# Designing an antibody Fv against a dodecin domain-containing protein

The target is a small dodecin domain-containing protein. The binding site combines one face of a helix with a neighbouring strand.

Target sequence: MPPAKDYVRRRRPSPRITSETAKVIKLVGTSTDSWEDAAQSALDDADETLEGITGIEIESQTADVQDGRIQEYTTTIHVSFGLQR

Starting Fv: VH: DVQLQESGPSLVKPSQTLSLTCSVTGDSVSRRSWSWIRKFPGNRLEYMGYVRRNRPPLYNPSLKSRISITRDTSKNQYYLDLNSVTTEDTATYYCANIFLGYWGQGTLVTVSA VL: DIVLTQSPATLSVTPGNSVSLSCRASQSVDSTLHWYQQKSHESPRLLIKYADLRASGIPSRFRGRGRGTRFRLSINSVETEDFGMYFCQQSYLFPYTFGGGTKLEIK

Backbone model:
């Protein structure tokens, strides 16, 4: 974003609520397309249940193999998010 | 705000297909994941499967090819089809978004000759 | 499949006393375990998500804890509206599974 150059800023005087804690949860996602899509599948489910997701970390990537071909990708992720009260 | 309501038959004969409808109000059926869950006599709950936004549905392997969950965006509904039912499929069926904690009130389906 | 074993099956308590309900998983679910309440003739109600986060609108007398394979739901100073069924549910690994439930009843 350009500076926004909107050099005029309006601030409200009310106090802001900030996150006082962060939590990490572990999820497993699957996909027939890729390890990246498997991670996104897990993140999609997390996004329905959590607010304030800030990032993911990949713990592992595995795949089921049959007849020399990958059949299904599995990605285990750690999802970080802020708790706000 | 979000409400889910199951509808369909309360009695189904063995070997037939059990078909249920969930009507969703207050949210779009196309924008979230939607589940079917059943409660057997004796309070045992089974997660049957769910449809996901922009992804194939996932089904409990215990139901294998007997189950199909589909949706109709224009009616804002989603559906359960369970083929080849037996008396062991007698249960209260719930539609739900388990991630947000929204559940329908449940509908008892009895499978009996 | 991940089996969730809840104990005790039935718990009798006088209102005002505190209780603790147990859920044990057959393998680690990390912290991805949730608690539901279901009263007679009502839909299940989400109480606790991810082991220890209260869902919106849930009173502070409900507290969850645990990680891995052992989880507890505590209810401080049980109120008459708290009687009913409680079950745990994991969403760590598909297929998702539920515990067999604990019935909380008036003593």
């Amino acid at each position: 974003m350009p500076p926004a150059k909107d050099y005029v800023r309006r601030r409200r005087p009310s106090p802001r609520i900030t996150s006082e804690t962060a939590k990490v949860i572990k999820l497993v996602g699957t996909s027939t397309d890729s390890w990246e899509d498997a991670a996104q599948s897990a993140l999609d489910d997390a996004d329905e249940t959590l607010e304030g997701i800030t990032g993911i970390e990949i713990e592992s990537q595995t795949a089921d193999v049959q007849d020399g071909r990958i059949q299904e990708y599995t990605t285990t992720i750690h999802v970080s998010f802020g708790l706000q009260r | 705000d979000v409400q889910l309501q199951e509808s369909g038959p309360s009695l189904v004969k063995p070997s037939q297909t059990l078909s249920l409808t969930c009507s969703v109000t207050g949210d779009s059926v196309s924008r979230r994941s939607w589940s079917w869950i059943r409660k057997f006599p004796g309070n045992r709950l089974e997660y049957m499967g769910y449809v996901r936004r922009n992804r194939p549905p996932l089904y409990n392997p215990s139901l294998k090819s007997r189950i199909s969950i589909t949706r109709d965006t224009s009616k804002n509904q989603y559906y359960l089809d369970l083929n080849s039912v037996t008396t062991e499929d007698t249960a209260t069926y719930y539609c739900a978004n388990i991630f947000l904690g929204y559940w329908g009130q449940g509908t008892l389906v009895t499978v009996s000759a | 499949d991940i089996v969730l074993t809840q104990s005790p099956a039935t718990l009798s308590v006088t209102p005002g006393n505190s209780v603790s309900l147990s859920c044990r998983a057959s393998q680690s679910v990390d912290s991805t375990l949730h608690w539901y309440q279901q009263k007679s003739h009502e839909s299940p109600r989400l109480l606790i998500k991810y082991a220890d986060l209260r869902a919106s609108g849930i009173p502070s007398r409900f507290r969850g804890r645990g990680r891995g394979t052992r989880f507890r739901l505590s209810i401080n100073s049980v109120e008459t509206e708290d009687f009913g069924m409680y079950f745990c549910q994991q969403s760590y690994l598909f297929p998702y599974t539920f515990g067999g439930g604990t019935k909380l009843e008036i003593k």

The binder's heavy and light chains are marked HC and LC, and unmarked residues belong to the target. Numbering is sequential along each chain. Nothing here is measured: all structures and effects are model predictions.

Initially, HC loops meet the helix at Asp37, Ser41, Asp44, Asp45, Glu48 and Thr49. LC loops follow the strand from Lys23 to Val28 and reach Thr49, Leu50 and Phe81. The starting design is the first lead.

## The light chain along the strand

The predicted interaction between the target and the LC L93V candidate is essentially unaffected. The shorter valine loses leucine's contact with Val28, and HC Asn97 loses its hydrogen bond to Glu48, suggesting that neither is essential.

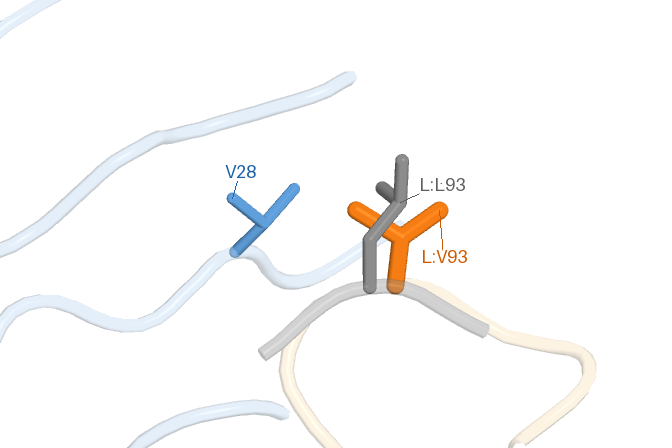
LC L93V near Val28, with the old side chain gray, the new one orange and target residues blue. In every panel, a dashed line is a polar contact in that particular model; only those that persist from model to model count as bonds in the text.

When LC D30A, T32I and Y92F enter the binder together, predicted affinity falls sharply. The original residues all meet Lys26, with LC Thr32 hydrogen bonding to its backbone. The model cannot place this candidate reliably, so its contacts offer no explanation.

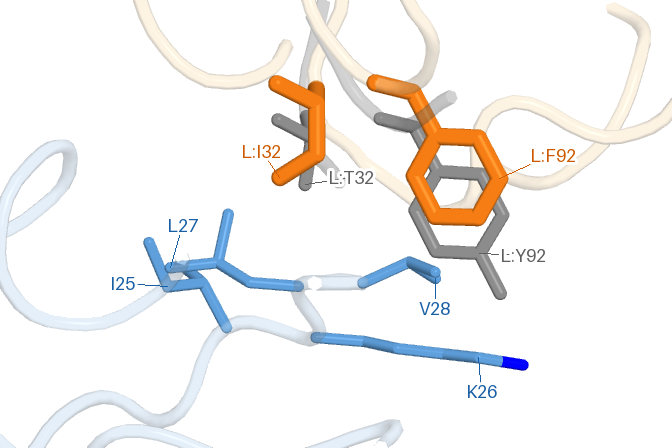
LC Y92F and T32I beside Ile25, Lys26, Leu27 and Val28.

Grafting LC Y92F alone onto the current lead improves its modelled grip. The ring still rests against Lys26 and Val28, and LC Asp30 gains a hydrogen bond to the Lys26 backbone. The hydroxyl appears unnecessary against valine and the aliphatic stem of lysine. This candidate becomes the lead.

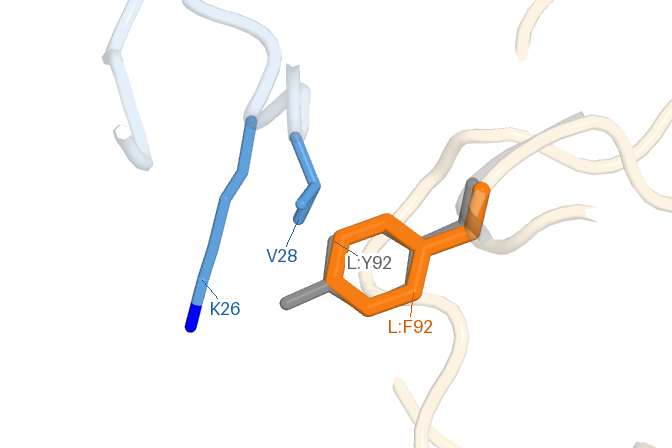
LC Y92F with Lys26 and Val28.

Per the model, binding after LC L53M moves neither up nor down appreciably. Methionine covers Lys23 and Phe81 as leucine does, although the LC Asp30 hydrogen bond disappears. The lead keeps leucine.

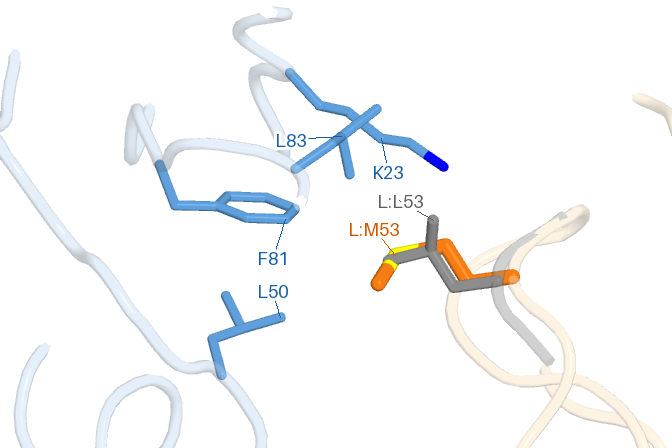
LC L53M among Lys23, Leu50, Phe81 and Leu83.

## The helix and its border with the strand

In the HC R32K candidate, the computed interaction is preserved. Lysine keeps the positive charge and lies against Glu48, which arginine only grazes. The closer contact brings no clear benefit, and the lead is unchanged.

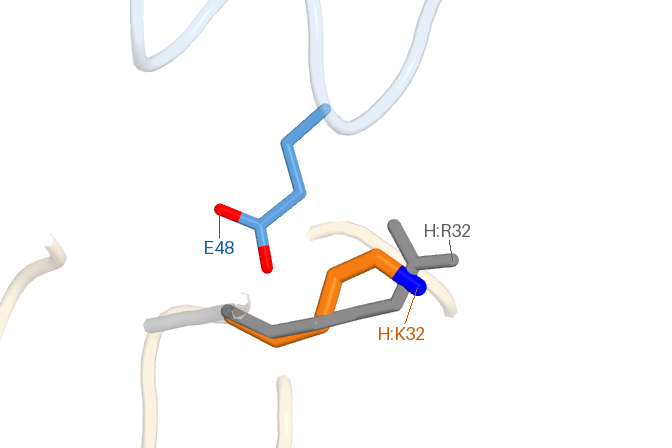
HC R32K beside Glu48.

With HC R52N, LC T32L and LC Y50I, the binder's predicted hold loosens greatly. HC position 52 loses its hydrogen bond to Ser41, and HC Tyr50 its bond to Asp45. LC Leu32 trades a hydrogen bond to the Lys26 backbone for contact with Leu27. LC Ile50 retains Ile25 and Leu50 but misses Thr49. No single substitution can be blamed.

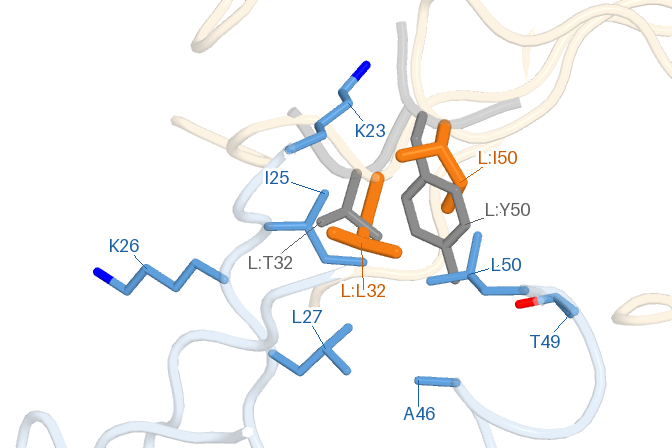
LC Y50I and T32L with Ile25, Lys26, Leu27, Thr49 and Leu50.

The modelled interaction with the LC F92P candidate suffers. Proline still touches Lys26 and forms a backbone-to-backbone hydrogen bond with Val28, but phenylalanine's packing against Val28 is gone, as is the LC Asp30 hydrogen bond. The small ring probably covers too little of the strand.

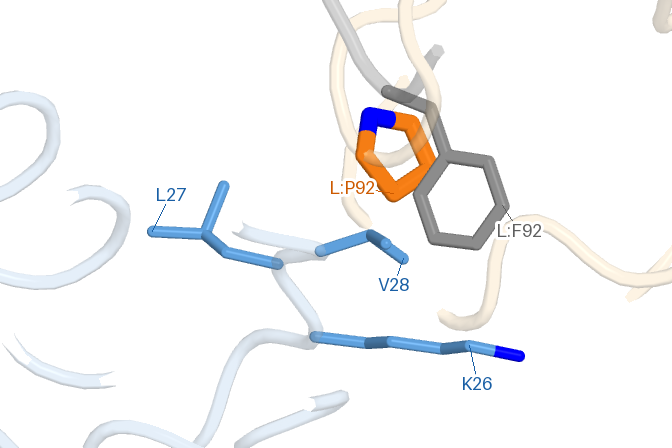
LC F92P beside Lys26, Leu27 and Val28.

When LC Y50L is introduced alone, predicted affinity falls. Leucine keeps Ile25 and Leu50 but loses tyrosine's contact with Thr49 and the main-chain hydrogen bond to Lys23. LC Leu53 also leaves Lys23. Tyrosine's broad ring probably spans strand and helix better than a smaller side chain can.

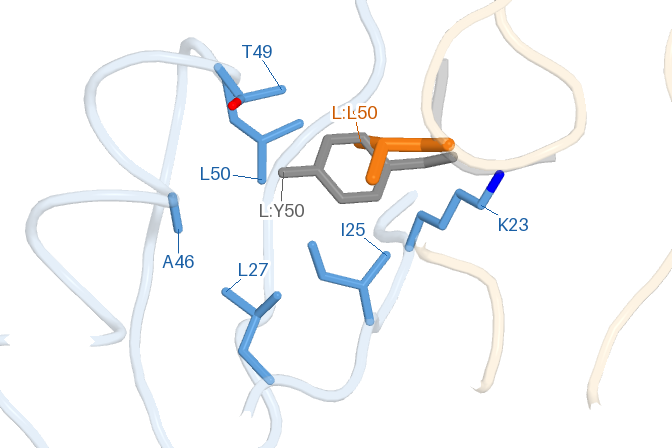
LC Y50L among Lys23, Ile25, Thr49 and Leu50.

Grafting HC Y50F, HC F99W and LC Y50I onto the current lead greatly loosens its predicted grip. Without a hydroxyl, HC Phe50 cannot hydrogen bond to Asp45. HC Trp99 touches Thr49 but gives up Asp45, Glu48 and the backbone hydrogen bond to Thr49. LC Ile50 loses Thr49 and its bond to Lys23. Any of these losses could contribute.

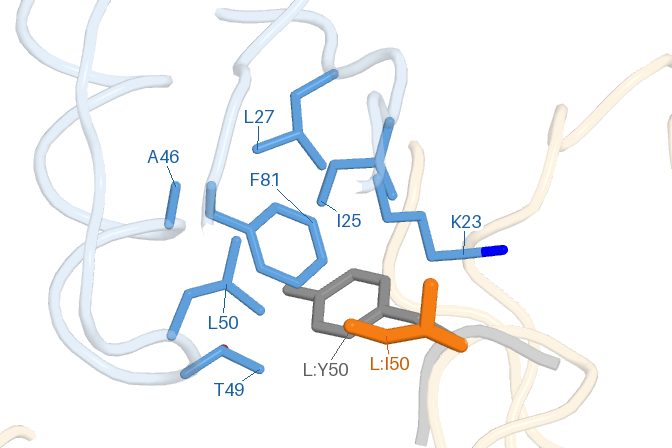
LC Y50I with Lys23, Ile25, Thr49 and Leu50.

## CDR-H3 and the light-chain loops

Per the model, binding after HC F99L, LC S31M and LC T32V moves upward. HC Leu99 keeps only its packing against Thr49. LC Met31 settles against Ile25, which serine merely brushes, and LC Val32 exchanges the Lys26 backbone hydrogen bond for contact with Leu27. LC Arg67 gains a hydrogen bond to the Val24 backbone, while LC Tyr50 loses its bond to Lys23 and meets Thr49 through a hydrogen bond instead of packing.

Better nonpolar coverage of the strand may explain the gain, though no substitution is isolated. All three carry forward in the new lead.

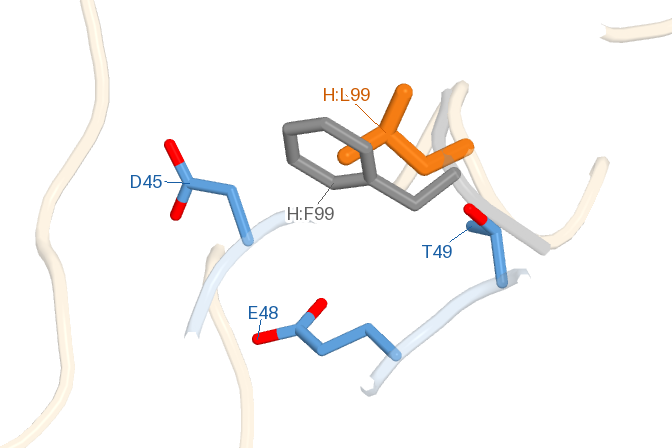
HC F99L beside Asp45, Glu48 and Thr49.

In the candidate combining HC L100V, LC Y50N and LC L93M, the computed interaction is much weaker. HC position 100 stays peripheral, and LC Met93 retains Val28. The small, polar LC Asn50 only skims Ile25, Thr49 and Leu50, and LC Met31 loses Ile25. Removing the tyrosine is the likeliest cause, despite new LC Phe92 contacts along the strand.

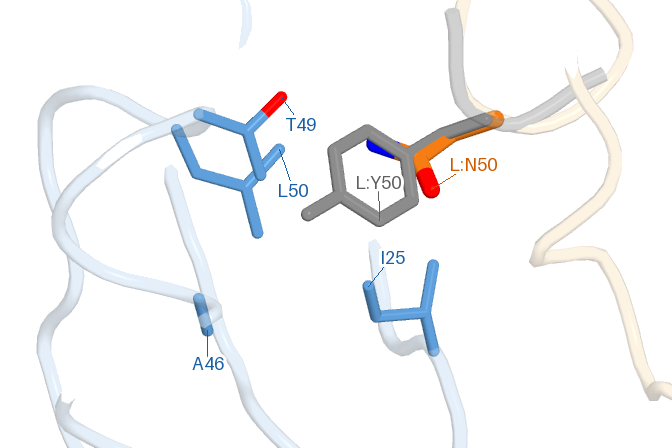
LC Y50N among Ile25, Ala46, Thr49 and Leu50.

With LC D30L, F92Y and Y96R, the predicted hold loosens severely. The substitutions remove the aspartate that hydrogen bonds to the Lys26 backbone, restore the less favored tyrosine at LC position 92 and add charge at a position near Asp45. No dependable binding geometry emerges, leaving the cause unresolved.

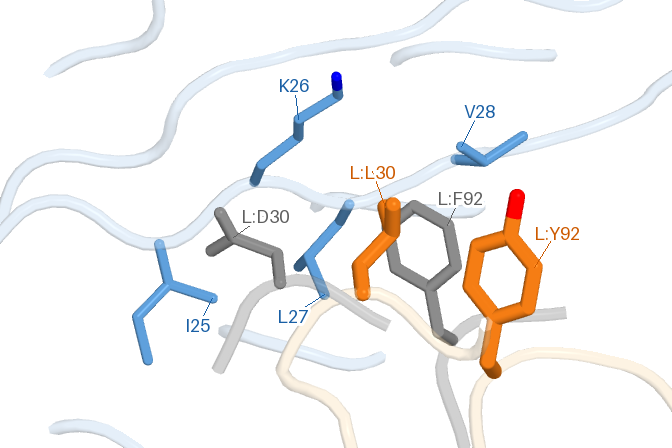
LC D30L and F92Y beside Ile25, Lys26, Leu27 and Val28.

The predicted interaction with the HC L99N, LC M31Q and LC V32M candidate suffers badly. HC Asn99 still meets Thr49, and LC Met32 still meets Leu27. LC Gln31 abandons Ile25 for a hydrogen bond to Lys23, while the bonds from HC Tyr50 to Asp45 and LC Arg67 to Val24 vanish. Polar amides may be poor replacements for nonpolar side chains here.

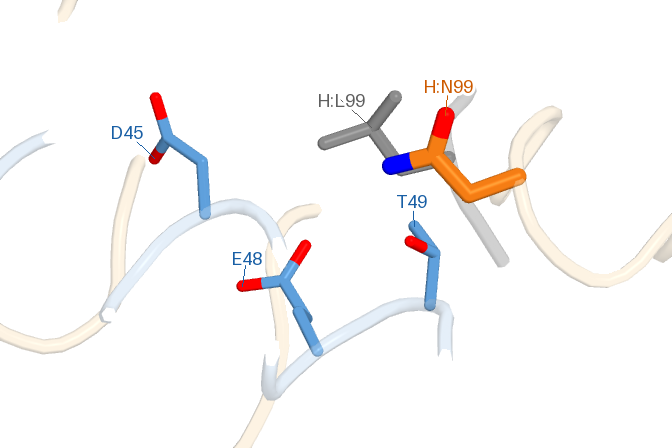
HC L99N with Asp45, Glu48 and Thr49.

When LC L53M is retested in the current lead, predicted affinity holds. Methionine keeps Phe81 and also reaches Leu50, without clear advantage. Either hydrophobic residue seems adequate, and leucine stays.

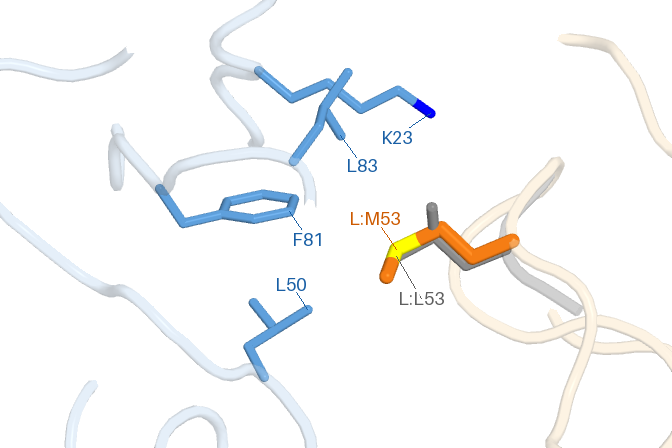
LC L53M near Lys23, Leu50, Phe81 and Leu83.

Grafting LC A51E onto the current lead leaves its modelled grip about the same. Alanine makes no lasting contact, whereas glutamate forms a salt bridge with Lys23. The cost of desolvating the charges, or the loss of the LC Arg67 bond to Val24, may offset it. The substitution is not retained.

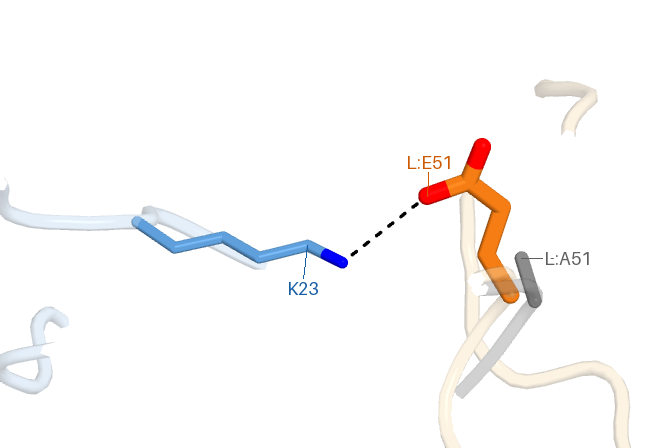
LC A51E beside Lys23.

Per the model, binding after LC D30E, Y50L and F92L moves steeply downward. LC Glu30 touches Lys26 without the backbone hydrogen bond. LC Leu50 keeps Ile25 and Leu50 and touches Thr49, but cannot hydrogen bond as tyrosine does. LC Leu92 shifts from Lys26 to Leu27 while retaining Val28. HC Leu99, LC Met31 and LC Arg67 also lose contacts, suggesting widespread disruption.

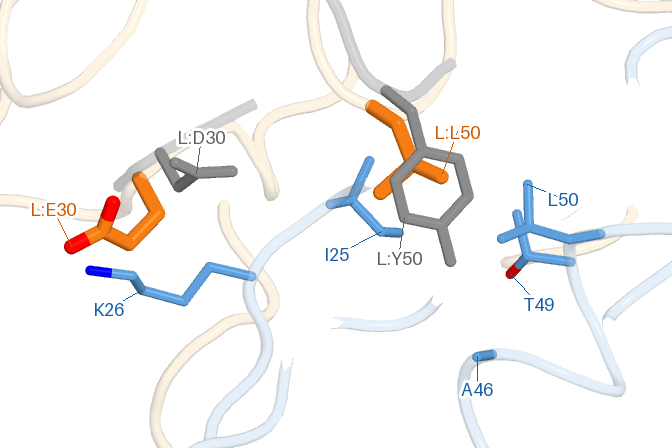
LC Y50L and D30E with Ile25, Lys26, Thr49 and Leu50.

## The heavy-chain loops and the acidic helix

In the HC R55N, LC D30Y and LC Y96R candidate, the computed interaction is weakened. The binder shifts, and HC Asn55 hydrogen bonds to Ser31 and the Asp37 backbone, replacing arginine's salt bridges with Asp37 and Asp44. LC Tyr30 hydrogen bonds to Lys26, and LC Arg96 pairs with Asp45, which loses its bond to HC Tyr50. The new polar contacts apparently do not repay those lost.

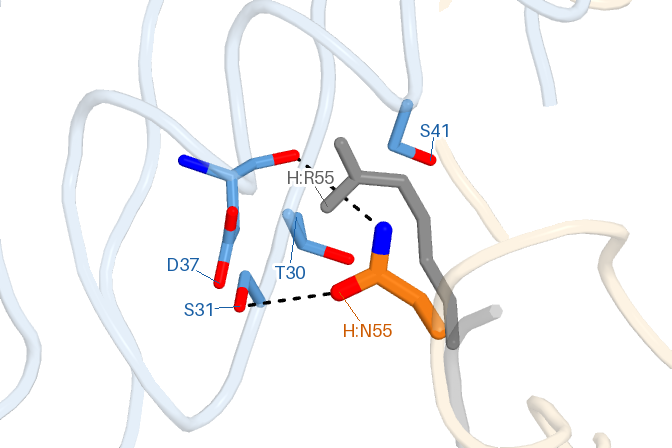
HC R55N near Thr30, Ser31, Asp37 and Ser41, with the old binder laid onto the new pose.

With HC R32K, N54R and L100I, the predicted hold tightens. HC Lys32 only grazes Glu48, as arginine does, and neither HC Arg54 nor HC Ile100 makes steady contact. Elsewhere, HC Tyr50 gains packing against Asp45, and LC Tyr50 against Thr49. Extra positive charge near the acidic helix might help, but the substituted residues' contacts do not explain the gain. This candidate becomes the lead.

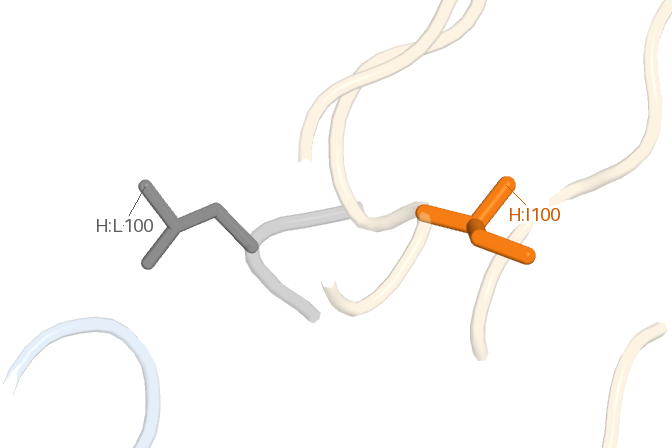
HC L100I, with the old binder laid onto the new pose and no target residue close enough to draw.

## What the target favors

The best design carries HC R32K, N54R, F99L and L100I with LC S31M, T32V and Y92F. Its interface is modelled with confidence, and its predicted binding is far better than at the start.

Final Fv: VH: DVQLQESGPSLVKPSQTLSLTCSVTGDSVSRKSWSWIRKFPGNRLEYMGYVRRRRPPLYNPSLKSRISITRDTSKNQYYLDLNSVTTEDTATYYCANILIGYWGQGTLVTVSA VL: DIVLTQSPATLSVTPGNSVSLSCRASQSVDMVLHWYQQKSHESPRLLIKYADLRASGIPSRFRGRGRGTRFRLSINSVETEDFGMYFCQQSFLFPYTFGGGTKLEIK

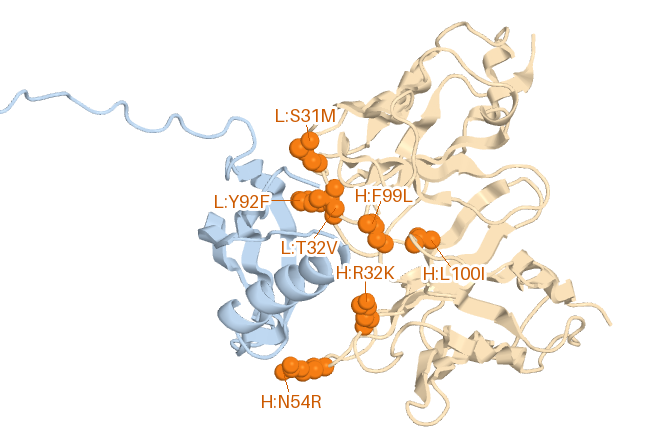
The final complex, with the target pale blue, the binder pale orange and side chains that differ from the start as orange spheres.

Along the strand, the predictions favor nonpolar coverage: phenylalanine at LC position 92 against Lys26 and Val28, and tyrosine at LC position 50 spanning Ile25, Thr49 and Leu50. LC Met31 on Ile25, LC Val32 on Leu27 and HC Leu99 on Thr49 are supported as a group. LC Asp30 and LC Arg67 add hydrogen bonds to the target backbone.

On the acidic helix, the favored designs keep positive charge and hydrogen-bond donors: HC Arg55 at Asp37 and Asp44, HC Tyr50 at Asp45 and HC Ser33 at Glu48. Their individual contributions remain untested.

LC positions 51, 53 and 93 tolerate the single substitutions tried. The predictions argue against smaller side chains at LC position 50, proline at LC position 92 and, less certainly, replacing LC Asp30 or putting polar amides at LC position 31 and HC position 99.